Client: A phenylalanine sits on a helix of my target, a Knr4/Smi1-like domain-containing protein from Paenibacillus, near tyrosines and acidic residues. My binder is a nanobody, numbered sequentially.

Target: MEVTNVHIAALEKALNVKFPSKYSEEMEYISKKISSGNKLVLNNGEDSISIKRVLDMDCEKEESIFQVYTEFRDLMKDGSIPIVNAGYDDYICLYFIDRKLPPKVILWCYERSFESIDYAIFPLAETFEEFIDRIEQVDV

Starting nanobody: QVQLQESGGGLVQAGGSLRLSCVASGRLSDSNTMVWFRQAPGKERKFVAAITDRNTGYAESVKGRFTISRDNAKNTVHLQMNSLKPEDTAVYYCHSRNRETRESYWGKGTQVTVSS

Co-folded model of the target and the binder:
């Protein structure tokens, strides 16, 4: 039994969402690339967004998906689940407009949320698969 | 290590004012964001106001009535609360987060009770 499957099941129950298929496989691959010293970005038009750290699926770990969610949920739009730290306190999130449907992917900016929740949100991808496909390695 | 201590809570009549203070035991820097949250009985904690080195922000329910400020020389953040309403009744928590280190700390809270 894979450890990541147990953690995803626990997260889905705790957060009342269903993660995208192959989420753990895809995010473990990205996490391994980062830990091996590769610099990854999401190309978003004129800007690129850093993929600094994949949030741990284990709810008990520091800076895990669950820990970040519970710390910041009051400042995030309902249905936002943080999955990647993009530097400082900016997070890439799965965004469940409807919990019965697959999520979109957004960037959530902590400091912008102080002005309003909507000001803090930037659309990134219409699907998790699109998000994964657009991650690029940057030369060091 | 930062410890946060809130003060200034109490009982006040609707329409009145209170001033909350949050004193940090460690040094606050320009990279520290200071936030007030509140939690009413039986409800989830909610954002009230925040102050950074560049900006302030407020929950819609308190805009125009509450003002956040900070005094870096005294390691203190204030929340001036005017035109108080019974729905402002809650425990108010001070929170600090450093955007560079990602360390965060919570105070123990101070009770604000607004009577009608």
């Amino acid at each position: 039994m894979e450890v990541t499957n147990v953690h995803i099941a626990a997260l889905e129950k705790a957060l009342n969402v269903k993660f995208p298929s192959k989420y753990s496989e895809e995010m473990e691959y990205i996490s391994k690339k980062i830990s091996s010293g590769n610099k990854l970005v999401l190309n978003n038009g004129e800007d690129s967004i850093s993929i600094k750290r994949v949030l741990d699926m284990d709810c008990e770990k520091e800076e895990s998906i669950f820990q970040v969610y519970t710390e910041f949920r009051d400042l995030m739009k309902d249905g936002s689940i943080p999955i990647v730290n993009a530097g400082y306190d900016d997070y890439i999130c799965l965004y469940f407009i409807d919990r019965k449907l697959p999520p979109k992917v957004i960037l959530w900016c902590y400091e912008r949320s102080f002005e309003s929740i909507d000001y803090a949100i930037f659309p990134l991808a219409e699907t998790f698969e699109e998000f994964i496909d657009r991650i690029e390695q940057v030369d060091v | 290590q930062v410890q946060l201590q809130e003060s200034g809570g109490g009982l006040v009549q609707a329409g009145g004012s209170l001033r909350l203070s949050c004193v940090a035991s460690g040094r606050l820097s320009d990279s520290n964001t200071m936030v007030w949250f509140r939690q009413a009985p039986g409800k989830e904690r909610k954002f009230v106001a925040a102050i950074t080195d560049r900006n302030t922000g407020y929950a819609e329910s308190v805009k125009g009535r509450f003002t956040i400020s900070r005094d870096n020389a005294k390691n203190t953040v204030h929340l001036q609360m005017n035109s108080l309403k019974p729905e402002d009744t809650a425990v108010y928590y001070c929170h600090s987060r450093n955007r560079e280190t990602r360390e965060s700390y919570w105070g123990k809270g101070t009770q604000v009770t607004v009577s009608s």

Consultant: Every structure and binding outcome here is computed rather than measured. Each step is compared with the working design, the best so far.

Client: Do Arg97 to Tyr, Arg99 to Lys and Arg102 to Glu, all in CDR3, make the binder less effective?

Consultant: Yes, far less, by prediction. No reliable pose emerges. Arg97 originally forms salt bridges with the target's Glu71 and Asp89, which tyrosine cannot do, though any of the three substitutions could contribute.

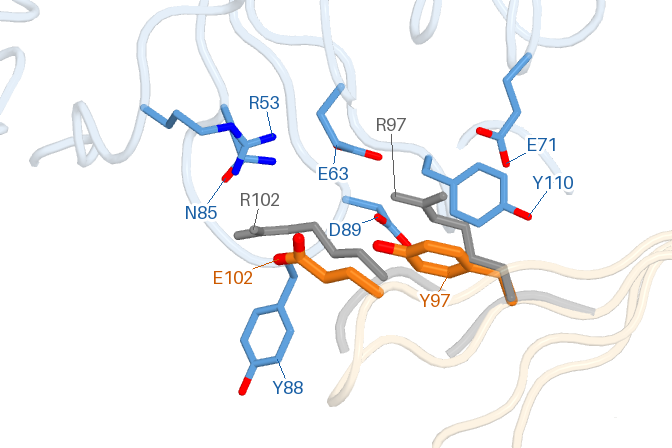
Arg97 to Tyr and Arg102 to Glu, overlaid on the earlier pose near target Arg53, Glu71 and Asp89, with old side chains gray, new ones orange and target residues blue. These views use one predicted model apiece and draw its polar contacts as dashes; the description keeps to bonds found in a majority of the models.

Client: What's the outcome of Thr52 to Asn, Arg54 to Asp and Tyr58 to Trp in CDR2?

Consultant: A predicted reduction, with the pose uncertain. Arg54 pairs with the target's Glu111, so aspartate may turn attraction into repulsion. The other two substitutions alter residues beside the target's Phe114.

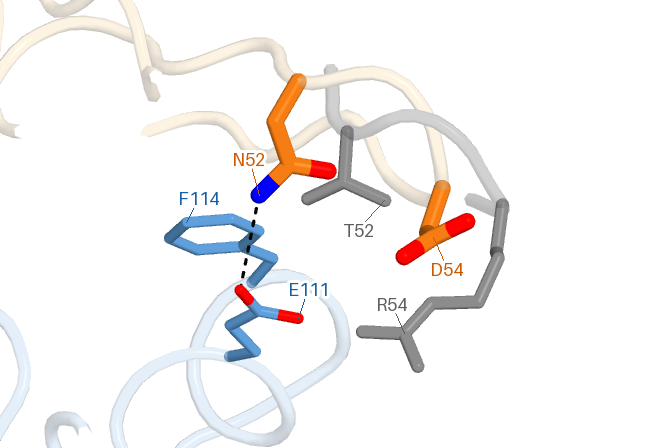
Thr52 to Asn and Arg54 to Asp, with target Glu111 and Phe114.

Client: Suppose we introduce Asn55 to Gly in CDR2, with Arg102 to Gly and Glu103 to Lys in CDR3?

Consultant: Binding is expected to weaken. Gly102 removes a positive charge near the target's Arg53 but makes little contact, while Lys103 pairs with the target's Glu62. Position 55 has no lasting contact either way. The binder's Arg97 stops packing against target Asp89, possibly offsetting the gains.

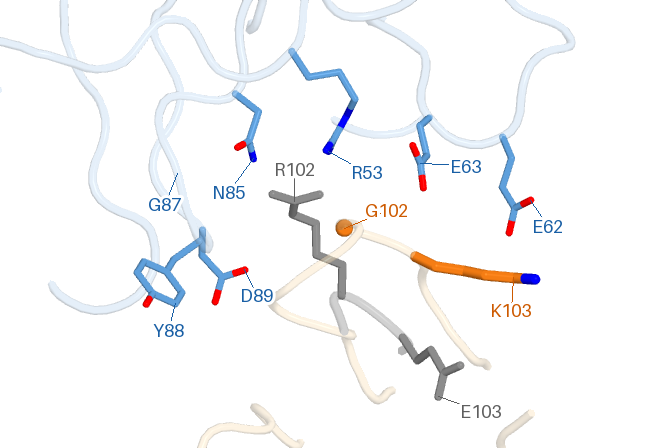
Arg102 to Gly and Glu103 to Lys, with target Arg53, Glu62 and Glu63.

Client: What do you expect from Thr52 to Ile alone?

Consultant: Greatly impaired predicted binding, with no dependable pose. Threonine rests against the target's Glu111 and Phe114. Isoleucine may be too bulky there, or the hydroxyl may matter.

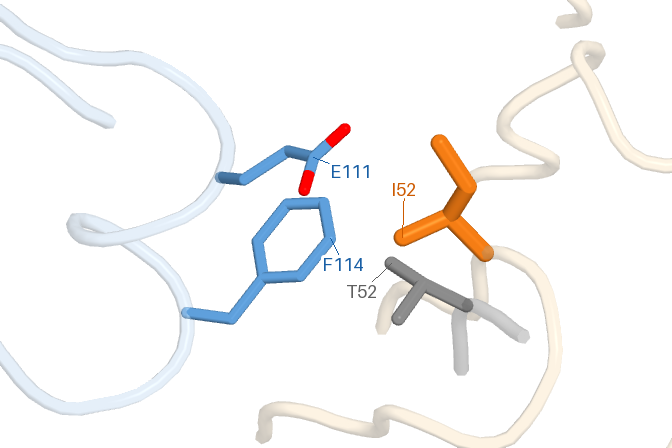
Thr52 to Ile, with target Glu111 and Phe114.

Client: Do Arg97 to Glu, Arg99 to Gly and Arg102 to Lys weaken the binder?

Consultant: Yes, the predicted loss is large and the pose unresolved. Glu97 would plausibly repel the target's Glu71 and Asp89, and Gly99 has no side chain to reach the target's Tyr88 or Glu111.

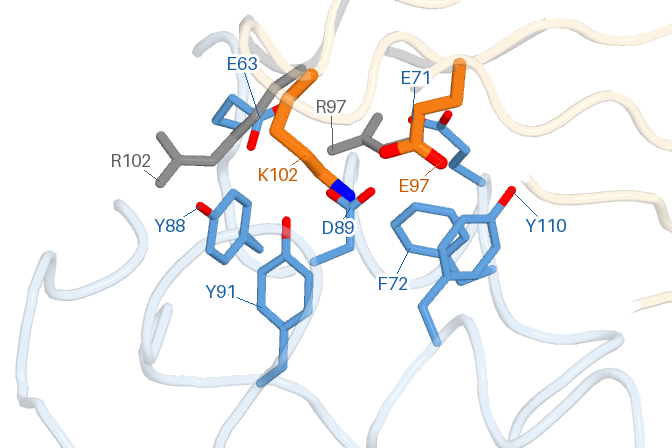
Arg97 to Glu and Arg102 to Lys, overlaid on the earlier pose near target Glu63, Glu71 and Asp89.

Client: What comes of Ala50 to Asn in CDR2, with Arg97 to Lys?

Consultant: A steep predicted reduction, without a trustworthy pose. Ala50 lies against the target's Phe114, where a larger, polar group may fit poorly. Lysine keeps the charge at 97 but changes its shape.

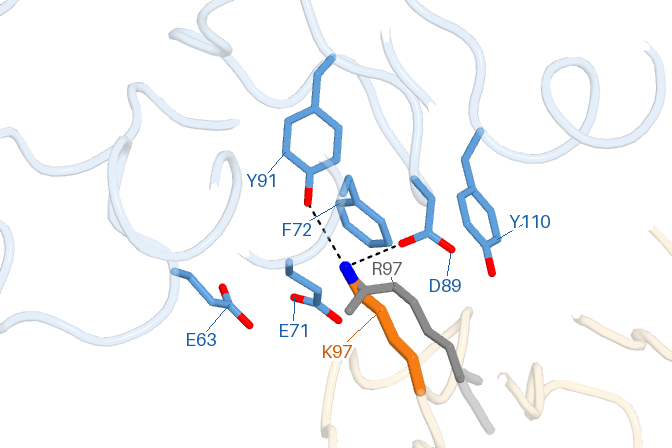
Arg97 to Lys, with target Glu71, Phe72, Asp89 and Tyr110.

Client: Suppose Arg97 to Lys comes alone?

Consultant: Predicted binding weakens, though less severely, suggesting Asn50 adds harm of its own. Lysine pairs with the target's Glu63 and Asp89 but loses arginine's bridge to Glu71 and its packing against Phe72 and Tyr110. The binder's Thr33 also leaves target Phe114. Arginine's flat guanidinium group seems to offer more than charge.

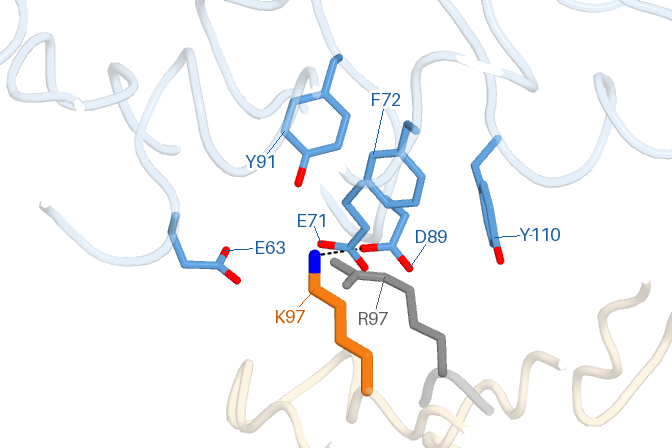
Arg97 to Lys, with target Glu63, Glu71, Phe72 and Asp89.

Client: How does Arg102 to His compare with the working design?

Consultant: Predicted binding improves greatly, and we carry it forward. Arginine holds a like charge near the target's Arg53. Histidine, usually neutral, hydrogen-bonds to that residue and to the backbone of target Tyr88, and packs against target Glu63. The binder's framework Arg45 also gains hydrogen bonds to the target backbone at Thr70 and Glu71. Replacing repulsion with bonding probably explains the gain.

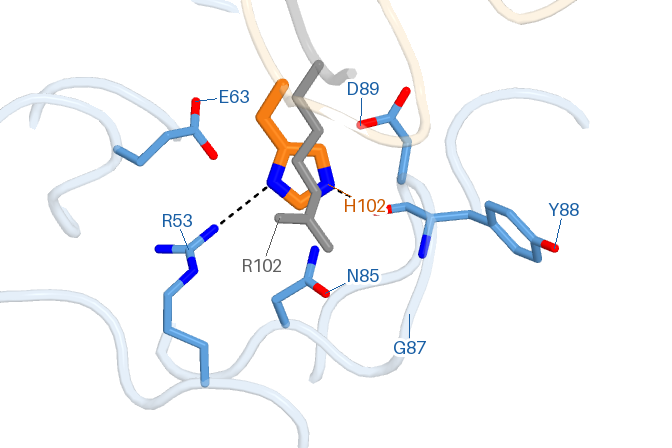
Arg102 to His, with target Arg53, Glu63 and Tyr88.

Client: Does Arg99 to Ile make the binder less effective?

Consultant: Yes, much less in the predictions. Isoleucine keeps contact with the target's Tyr88 and adds Asp89, but gives up the salt bridge to Glu111. The binder's Arg45 also loses its bridge to target Asp74. In this setting, the extra packing apparently falls short.

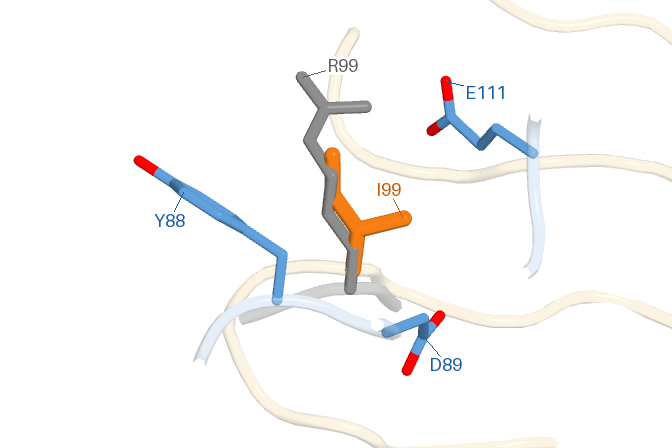
Arg99 to Ile, with target Tyr88, Asp89 and Glu111.

Client: What's the result of Thr33 to Arg in CDR1, with Glu100 to Leu in CDR3?

Consultant: A large predicted reduction, and no convincing pose. Thr33 sits against the target's Tyr110 and Phe114, where arginine may lack room. Glu100 touches the target's Tyr88, so its replacement could also matter.

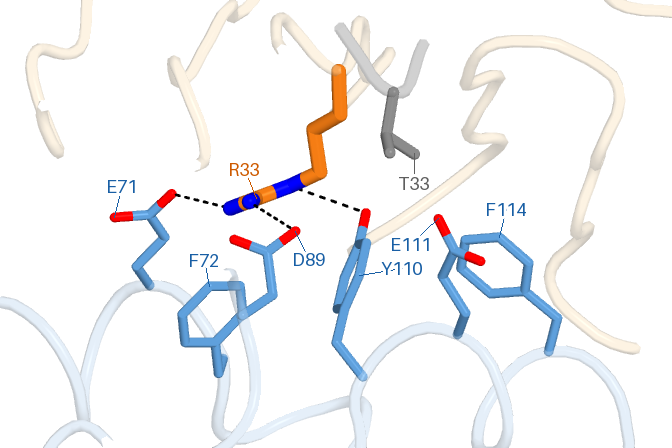
Thr33 to Arg, with target Tyr110, Glu111 and Phe114.

Client: Suppose we combine Thr33 to Val with Asp53 to Ala and Asn55 to Gly in CDR2?

Consultant: Binding is expected to improve, and all three join the working design. Valine, threonine's nonpolar lookalike, keeps the target's Phe114 and trades Tyr110 for Glu111. Binder positions 53 and 55 make no lasting contact before or after. A greasier neighbor for that ring and less negative charge near an acidic target may both help, but no substitution is isolated.

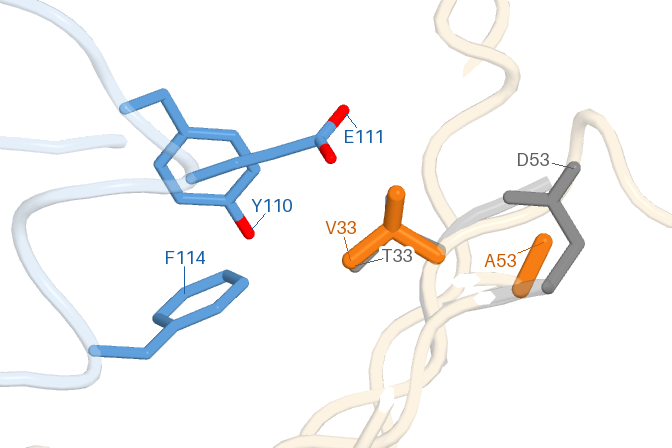
Thr33 to Val and Asp53 to Ala, with target Tyr110, Glu111 and Phe114.

Client: What is the forecast for Ala50 to Ile with Arg97 to Leu?

Consultant: Severely impaired predicted binding, with no settled pose. Arg97 now bridges the target's Glu63, Glu71 and Asp89 and hydrogen-bonds to its Tyr91, none of which leucine can do. Ile50 may also crowd target Phe114.

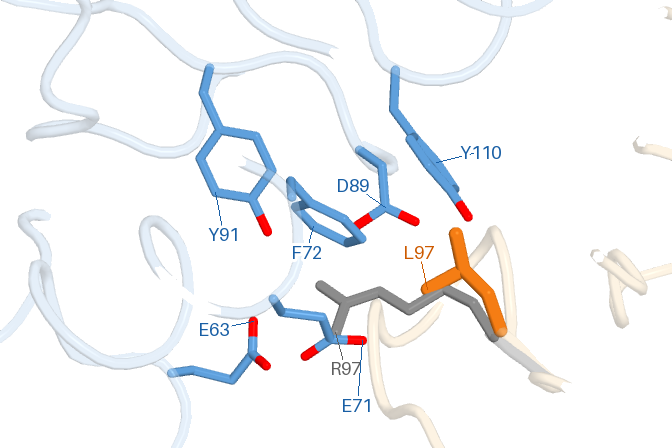
Arg97 to Leu, overlaid on the earlier pose near target Glu63, Glu71, Asp89 and Tyr91.

Client: Do Val35 to Ile, Arg97 to Tyr and Arg99 to Ser weaken binding?

Consultant: Yes, sharply, as modelled. Ile35 in CDR1 touches the target's Phe114, as valine does. Tyr97 keeps the packing against the target's Phe72 and Tyr110 and hydrogen-bonds to its Asp89, while Ser99 only grazes that aspartate. Both arginines' salt bridges vanish, which plausibly accounts for the loss.

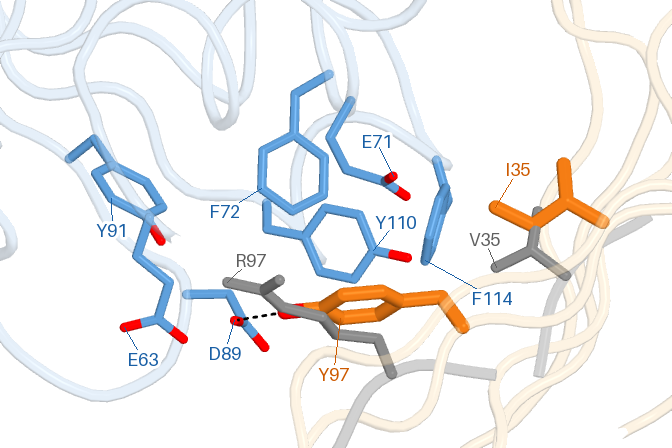
Arg97 to Tyr and Val35 to Ile, with target Phe72, Asp89, Tyr110 and Phe114.

Client: What's the outcome of Ala50 to Ile by itself?

Consultant: A large predicted reduction, with the pose in doubt even though the binder keeps Arg97. With both polar asparagine and nonpolar isoleucine faring poorly, space against the target's Phe114 seems to be the limit.

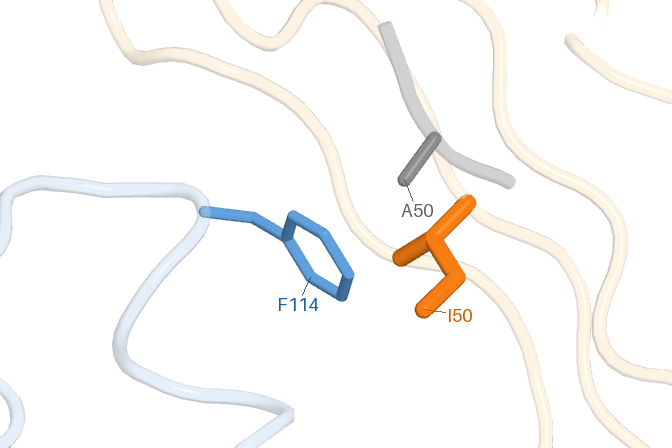
Ala50 to Ile, with target Phe114.

Client: Suppose Ser31 to Phe in CDR1 accompanies Arg99 to Ile?

Consultant: Predicted binding improves, and we keep both. Serine makes no lasting contact, whereas Phe31 packs against the target's Tyr88. Ile99 again gives up the bridge to target Glu111, but now touches Tyr110 as well as Tyr88 and Asp89, and the binder's Arg45 regains target Asp74. The two may form a hydrophobic patch around Tyr88. However, the working design has changed since Ile99 was tried alone, so Phe31 cannot take sole credit.

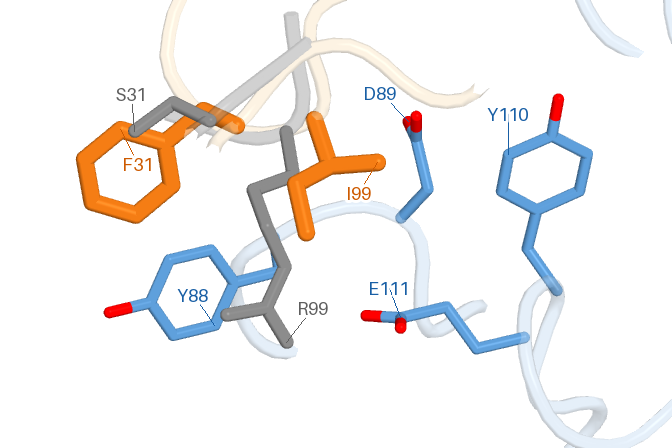
Arg99 to Ile and Ser31 to Phe, with target Tyr88, Asp89 and Tyr110.

Client: How does Arg97 to His compare with the working design?

Consultant: Predicted binding is much poorer. Histidine preserves the packing against the target's Phe72, Asp89 and Tyr110 and hydrogen-bonds to Asp89, but loses the salt bridges to Glu63 and Asp89 and the bond to Tyr91. The binder's Phe31 also leaves target Tyr88. Histidine probably lacks the charge and reach this spot calls for.

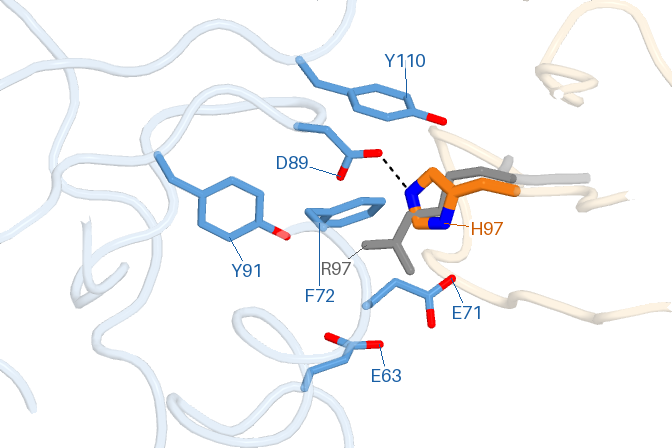
Arg97 to His, with target Glu63, Asp89, Tyr91 and Tyr110.

Client: Which design is best overall?

Consultant: The one with Ser31 to Phe, Thr33 to Val, Asp53 to Ala, Asn55 to Gly, Arg99 to Ile and Arg102 to His. It is predicted to bind far better than the start, with a confidently modelled interface.

Final nanobody: QVQLQESGGGLVQAGGSLRLSCVASGRLSDFNVMVWFRQAPGKERKFVAAITARGTGYAESVKGRFTISRDNAKNTVHLQMNSLKPEDTAVYYCHSRNIETHESYWGKGTQVTVSS

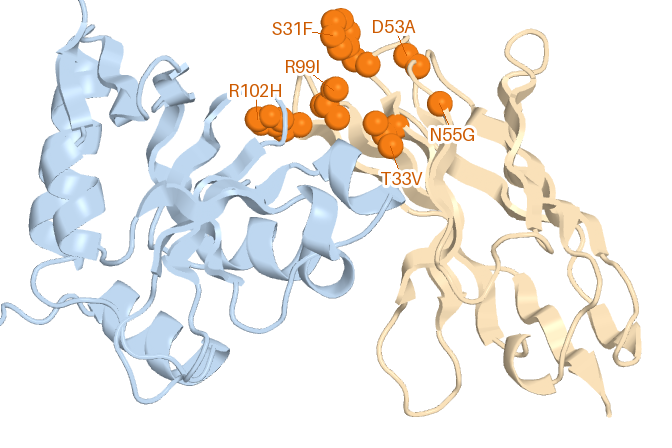
The final complex, with the target pale blue, the binder pale orange and the side chains that differ from the start as orange spheres.

Client: What does this target want from a binder?

Consultant: The predictions favor arginine at binder position 97, combining salt bridges to the target's Glu63 and Asp89 with packing against its Phe72 and Tyr110. At 102 they favor histidine, a hydrogen-bonding partner that avoids repelling target Arg53.

Around the target's Phe114, they favor the binder's compact Val33, Val35, Ala50 and Thr52, alongside framework Phe47. Against target Tyr88, they favor Phe31 and Ile99 together. The binder's framework Glu44 and Arg45, never varied, supply complementary charges to the target's Arg73 and Asp74.

They argue against replacing Arg97, even with lysine, against extra bulk at binder positions 50 and 52 and probably 33, and against giving up Arg99's salt bridge without compensating packing.